Designing a nanobody against a DUF6894 protein

The target is a DUF6894 domain-containing protein from the Rhizobium/Agrobacterium group.

Target sequence: MPRYYFHVRDAEGLSVDFEGADFASDERACDEAKQAAKEMLAERILRDELLDGTMFEVFKSAGVLVAKIPLMSVMRFKLSISQRFDGRE

Starting nanobody, numbered sequentially along its chain: EVQLVESGGGLVQPGGSLRLSCAASGFTFSRAWMSWVRQAPGKGLEWIGRIDPGGSTDYNPSLQSLVTISRDNSKNTLYLQMNSLRAEDTATYYCARRFGFVLALAYWGQGTTVTVSS

A model of the two together, with the target as the first chain:
């Protein structure tokens, strides 16, 4: 089975996964990363922590990028954008 | 507030054994993946292993013969058993919360120091 690495990127940089884990396919590795993203977001919300641009970067052996999964991409919501970015006239 | 408090460190003779503990609170420990990580003086972080909610473990191959990770979900406690300790095992040992196979370094303890010395 291929080995996958789940790096975490945020504003402070990249946290490298040195352990990795074996999955039968890219799809299964990405499903695991999406589940982890849901759990991490839920805990950040419950703890009133800042929601930022954190993402998982899923790699295969030999440094092959499989996916980038922003934590926010696993949420379902609608927002009015005009309330956030009209700092100008 | 996630809290992880490591204990059980100290001075031990070469060839000795030590059992470290990590008391966890602020999250559902019985559903959490956990890891042990260490940092020797002047070196980078070295992962030791991980354990899933059901007790299944995976170890750093270079340490596999020296360590055993276990958990007691009724006590919200993670354990690291270390045997046949050597001077090179002198380090600060940290427990960390994981989200499945994703290591989330923002949720780790203050560490407990193990010194292997005569």

Every structure and binding outcome here comes from a prediction of the interface, not from a measurement.

1. What does Arg50→Gln/Phe101→Leu/Tyr107→Thr do to the starting nanobody? Result: The design is predicted to bind worse. It removes a positive charge from CDR2 and aromatic rings from CDR3, but neither version has a reliable placement on the target, so contacts cannot explain the decline. The starting sequence remains the parent, the best design so far and the basis for new swaps.

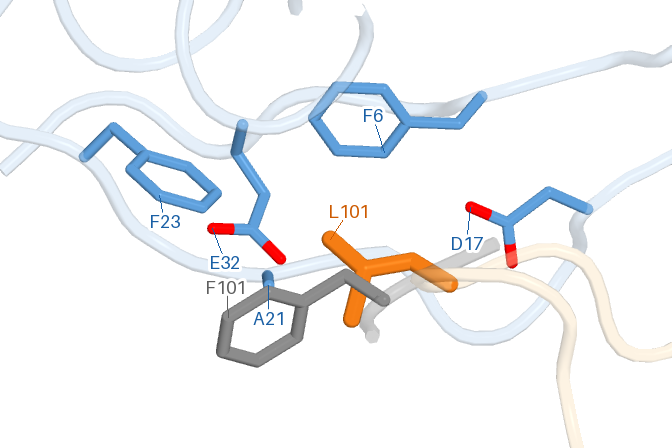
Phe101→Leu is shown with the old side chain in gray, the new one in orange, and target residues including Phe6, Phe23 and Glu32 in blue. Throughout, dashed lines are the polar contacts of just the one model drawn; the text follows the consensus of the predictions, so the two can differ.

2. How does Arg98→Ile/Gly100→Leu/Tyr107→Pro fare in CDR3? Result: The calculation disfavors it. Replacing glycine and introducing proline both restrict a backbone, which could limit the loop's useful shapes. With no dependable model of either complex, that is only a guess.

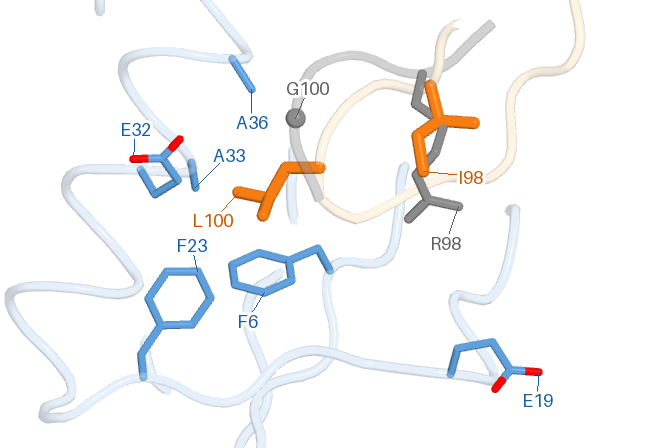
Gly100→Leu and Arg98→Ile appear with target Phe6, Glu19, Glu32 and Ala36.

3. What about Phe27→Lys/Ser35→His/Phe99→Val, spanning CDR1 and CDR3? Result: This design is predicted to bind more weakly. Both loops give up a phenylalanine, but the binding position is uncertain before and after, so no particular contact can be blamed. The parent is unchanged.

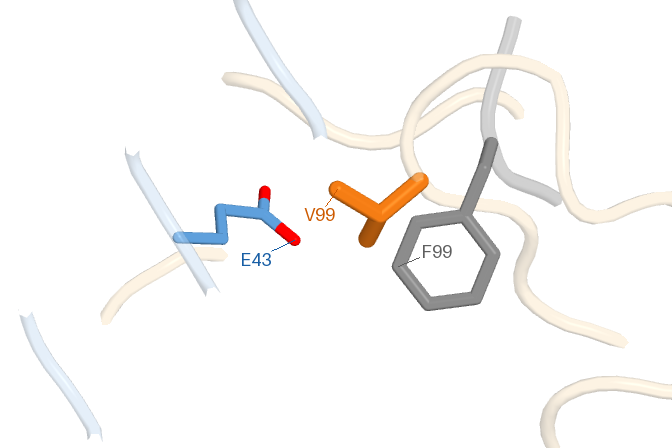
Phe99→Val is drawn with target Glu43, with the old binder overlaid on the new pose.

4. What happens with Gly100→Arg/Phe101→Tyr/Leu103→Ile in CDR3? Result: The design is predicted to bind better and becomes the parent. The model now settles on a defined complex. Binder Arg100 lies along a target helix, against Gln35 and Ala36, and forms salt bridges to Glu32 and Glu39. Binder Tyr101 rests on target Ala21, Phe23 and Glu32, while Ile103 just grazes target Glu19. A long, positive side chain suits this acidic helix, making arginine a plausible contributor, though the swaps share the credit.

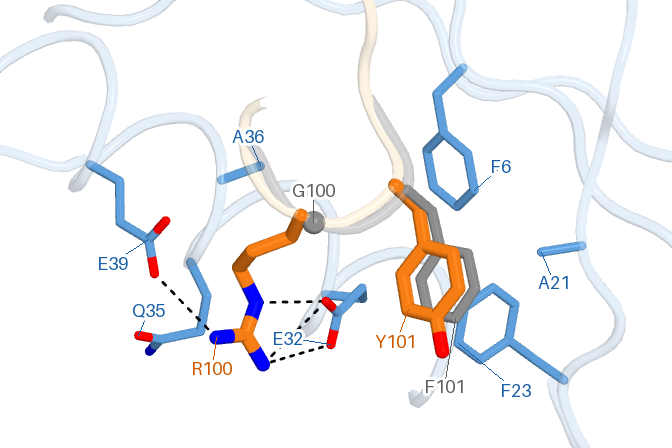
Phe101→Tyr and Gly100→Arg are shown with target Ala21, Phe23, Glu32 and Glu39.

5. How does Ser35→Asn/Arg97→His/Arg100→His compare with this parent? Result: It is predicted to bind far worse. In the parent, Arg97 pairs with target Glu43 and Arg100 with target Glu32 and Glu39, while Ser35 in CDR1 only brushes target Glu19. Histidine is shorter than arginine and mostly uncharged at neutral pH, so it probably cannot sustain those salt bridges. The variant has no reliable placement.

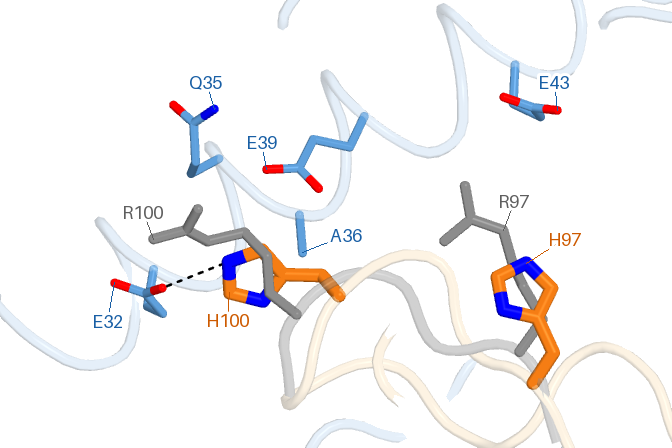
Arg100→His and Arg97→His appear with target Glu32, Glu39 and Glu43.

6. What is the effect of Arg98→Gln/Phe99→Tyr/Tyr101→Ile in CDR3? Result: The combination is predicted to be deleterious. Tyr99 keeps phenylalanine's contacts with target Glu39, Met40 and Glu43, adds Ala36, and hydrogen-bonds to Glu43. Ile101 covers the same patch as tyrosine, adding target Phe6 and a backbone hydrogen bond to Glu32. However, Gln98 makes no lasting contact, and target Glu19 loses its salt bridges to both binder Arg98 and the unedited Arg50. Those combined losses may outweigh the gains.

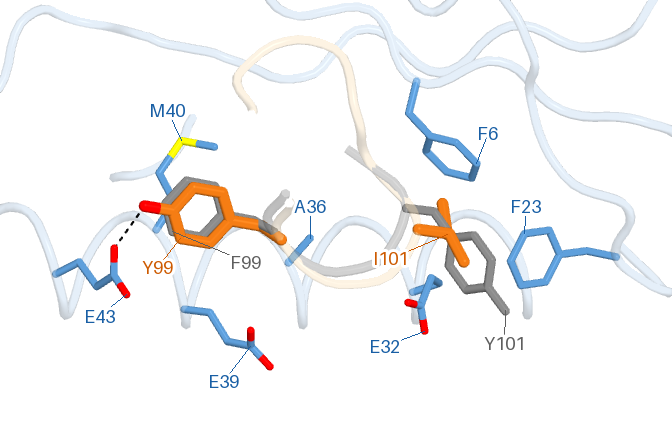
Phe99→Tyr and Tyr101→Ile are drawn with target Phe6, Phe23, Met40 and Glu43.

7. Where does Arg100→Gly/Ile103→Pro/Leu105→Val lead? Result: The calculation strongly disfavors it, and the complex becomes uncertain. Returning to glycine removes the side chain that reaches target Glu32 and Glu39. The parent's Ile103 and Leu105 only skim target Glu19 and Ser15, respectively, but proline and the beta-branched valine could also distort CDR3.

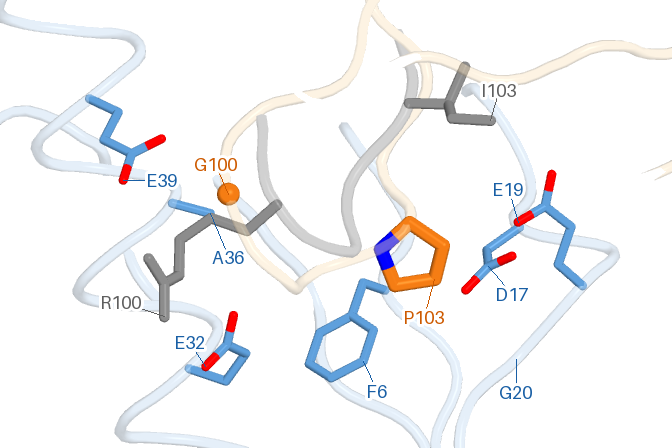
Ile103→Pro and Arg100→Gly are overlaid on the parent's pose with target Glu19, Glu32 and Glu39.

8. How do the adjacent swaps Phe99→Trp/Arg100→Pro/Tyr101→Gln perform? Result: The design is predicted to bind much more weakly. In the parent, this stretch of CDR3 covers the target helix from Glu32 to Glu43 and reaches Ala21 and Phe23. Added bulk at 99, lost charge at 100 and a lost ring at 101 could each disturb the fit, and the new complex is too uncertain to say which does.

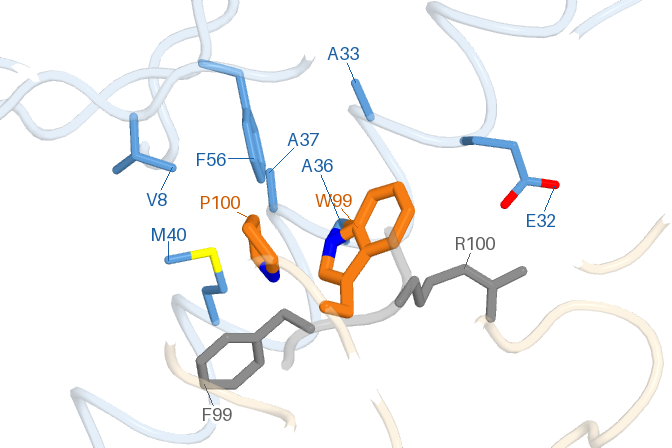
Phe99→Trp and Arg100→Pro are shown with target Glu32, Ala36, Met40 and Phe56.

9. What follows from Arg97→Asn/Arg100→Gln/Ile103→Ala? Result: These swaps are predicted to be strongly deleterious, leaving no well-defined complex. Asparagine and glutamine can form hydrogen bonds, but lack the charge the arginines offer target Glu43, Glu32 and Glu39. Polarity alone may be insufficient here, although trimming Ile103 near target Glu19 could also contribute.

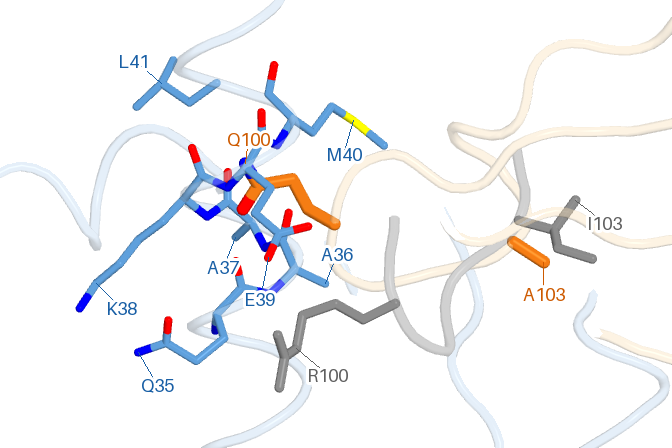
Arg100→Gln and Ile103→Ala are overlaid on the parent's pose with target Gln35, Ala36, Glu39 and Met40.

10. And Arg97→Ser/Phe99→Met/Tyr107→Ala? Result: This design is predicted to bind far worse. It removes the arginine paired with target Glu43, the ring against Glu39, Met40 and Glu43, and a tyrosine lightly touching Glu43, Arg47 and Glu49. The placement becomes unreliable even with binder Arg100 intact, suggesting that this residue cannot hold the interface alone.

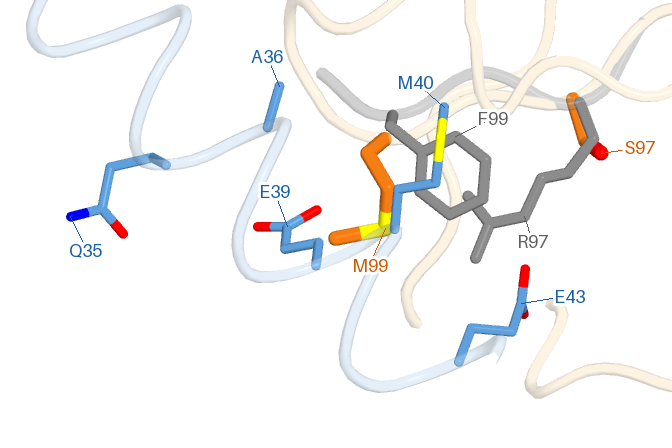
Phe99→Met and Arg97→Ser are superimposed on the parent's pose with target Glu39, Met40 and Glu43.

11. What does Arg100→His/Val102→Met/Ile103→Tyr change? Result: It is heavily disfavored by the calculation, so design 4 stays the parent. There, Val102 nestles against target Phe6, Ala36 and Phe56, and Ile103 grazes target Glu19. Larger replacements might crowd these sites, while histidine probably forfeits Arg100's salt bridges. The variant's contacts are too uncertain to check either idea.

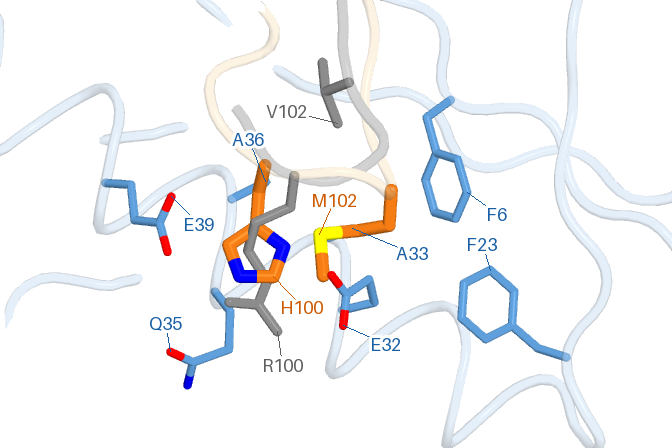
Val102→Met and Arg100→His are overlaid on the parent's pose with target Phe6, Glu32, Ala36 and Glu39.

12. How does Ser56→Thr/Phe99→Tyr/Ala104→Ser fare? Result: It is predicted to bind more tightly and becomes the parent. Tyr99 again preserves the ring's packing while adding target Ala36 and a hydrogen bond to Glu43. Ser104 keeps alanine's contact with target Val8, adds Asp17, and hydrogen-bonds to the backbone of Phe6. Position 56 in CDR2 has no stable contact before or after. Meanwhile, binder Tyr101 trades packing against target Ala21 and Phe23 for a backbone hydrogen bond to Glu32. Adding hydroxyls with little change in shape plausibly helps, but no swap is tested alone.

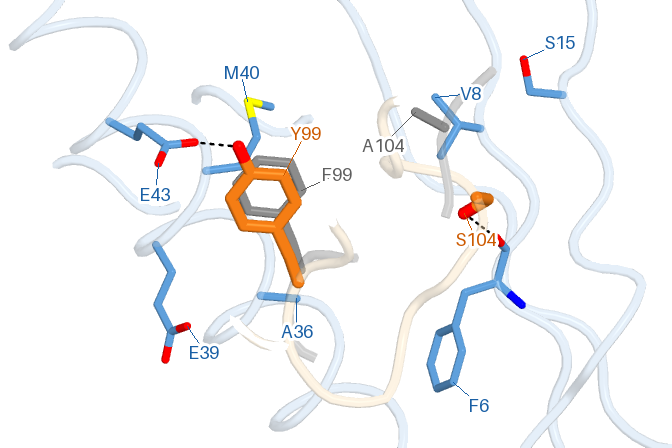
Phe99→Tyr and Ala104→Ser appear with target Phe6, Val8, Met40 and Glu43.

13. What does Arg98→Pro do on its own in CDR3? Result: The swap is predicted to be beneficial and is carried forward. Arginine's salt bridge to target Glu19 disappears, and proline makes no lasting contact, so local contacts do not explain the gain. Elsewhere, the backbone of binder Gly26 hydrogen-bonds to target Arg47, binder Ser35 hydrogen-bonds to target Glu19, and binder Trp47 meets target Arg3. Hydrogen bonds from binder Tyr101 to target Glu32 and from binder Tyr107 to target Arg47 are lost. Proline may shape the loop so that the whole nanobody sits more favorably.

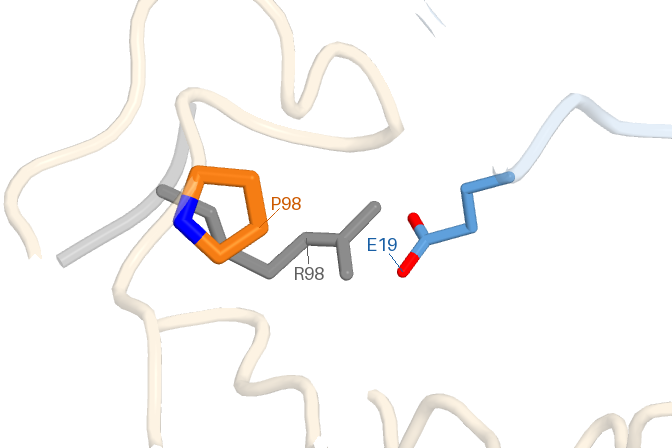
Arg98→Pro is shown with target Glu19.

14. What does Arg50→Asn do on its own in CDR2? Result: The design is predicted to bind much more weakly, and its placement becomes uncertain. Binder Arg50 sits near the like-charged target Arg3, but it also lies against target Glu19, forms a salt bridge with it, and hydrogen-bonds to the backbone of Gly20. Short, neutral asparagine probably sacrifices more attraction than it relieves repulsion.

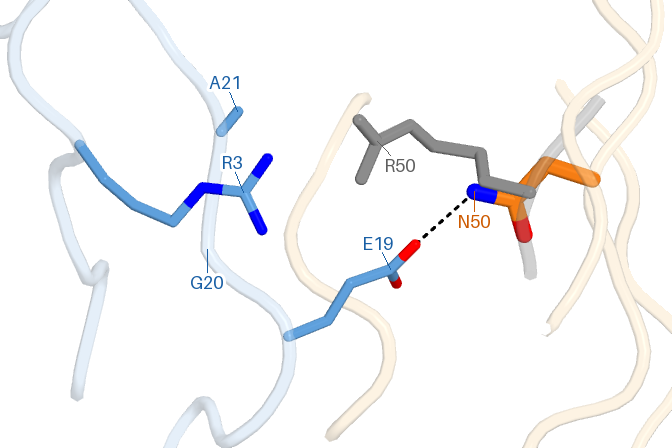
Arg50→Asn is drawn with target Arg3, Glu19, Gly20 and Ala21.

15. How does Asp58→Arg/Arg100→Phe/Leu105→Val compare? Result: The calculation strongly disfavors it and finds no dependable complex. Asp58 in CDR2 pairs with target Arg3, so reversing its charge likely causes repulsion. Phenylalanine cannot replace Arg100's salt bridges. In the current parent, Leu105 also presses against target Val8, Met40 and Phe56, with a backbone hydrogen bond to Arg44, and the shorter valine may underfill that site.

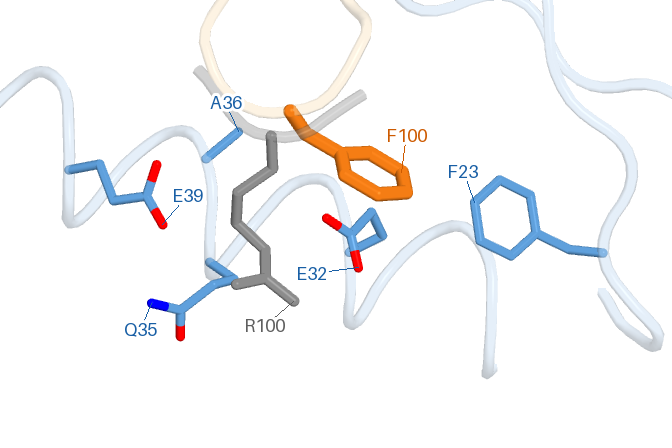
Arg100→Phe appears with target Phe23, Glu32, Gln35 and Glu39.

16. What happens with Ile103→Leu/Ala106→Ser/Tyr107→Lys in CDR3? Result: The design is predicted to bind far worse. The parent's Ile103 lies along target Asp17, Phe18 and Glu19, its Ala106 brushes target Arg44, and its Tyr107 both packs against and hydrogen-bonds to target Arg44 and Glu49. Lysine could be repelled by that arginine, and leucine's different branching may fit poorly. The new complex is too uncertain to separate these effects.

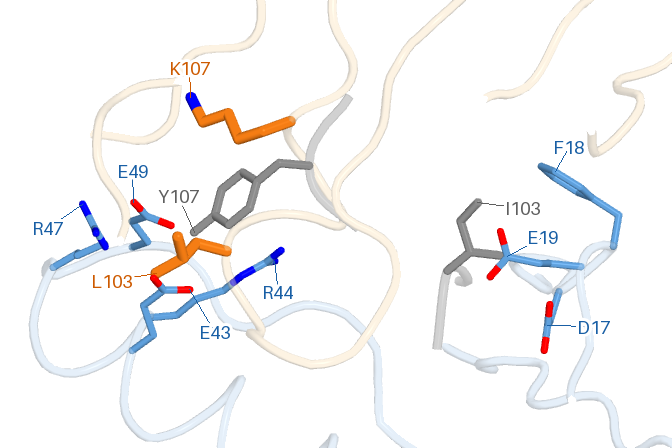
Ile103→Leu and Tyr107→Lys are overlaid on the parent's pose with target Asp17, Phe18, Arg44 and Glu49.

The best overall is design 13, carrying Ser56→Thr/Arg98→Pro/Phe99→Tyr/Gly100→Arg/Phe101→Tyr/Leu103→Ile/Ala104→Ser. It is predicted to bind far better than the start, with moderate confidence in the modelled interface.

Final sequence: EVQLVESGGGLVQPGGSLRLSCAASGFTFSRAWMSWVRQAPGKGLEWIGRIDPGGTTDYNPSLQSLVTISRDNSKNTLYLQMNSLRAEDTATYYCARPYRYVISLAYWGQGTTVTVSS

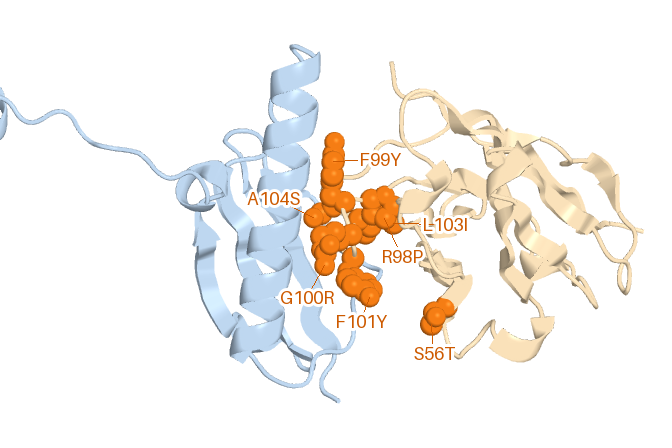
The whole complex shows the target in pale blue, the binder in pale orange, and side chains that differ from the start as orange spheres.

For this target, the predictions favor arginines facing its glutamates: binder Arg100 for Glu32 and Glu39, binder Arg97 for Glu43, and binder Arg50 for Glu19. Of these, only Arg50 is tested alone, though every design that replaces either of the others is strongly disfavored. Binder Asp58 supplies the opposite charge for target Arg3.

Around those charges, the predictions favor a closely fitted CDR3. Tyrosines at 99 and 107 combine packing with hydrogen bonds, and Tyr101 covers target Ala21 and Phe23 in the final model. Aliphatic Val102 and Leu105 meet the hydrophobic patch around target Phe56, while small, polar Ser104 reaches the target backbone. Binder Ile103 joins framework Val37, Leu45, Trp47 and Trp108 around target Phe18. Proline is favored over arginine at 98, perhaps for loop shape.

The predictions argue against neutralizing binder position 50, even beside a like charge. On the less direct evidence of combined swaps, they also argue against neutralizing 97 or 100, reversing the charge at 58, removing the rings at 99 or 107, and resizing the aliphatic side chains that fit against the target.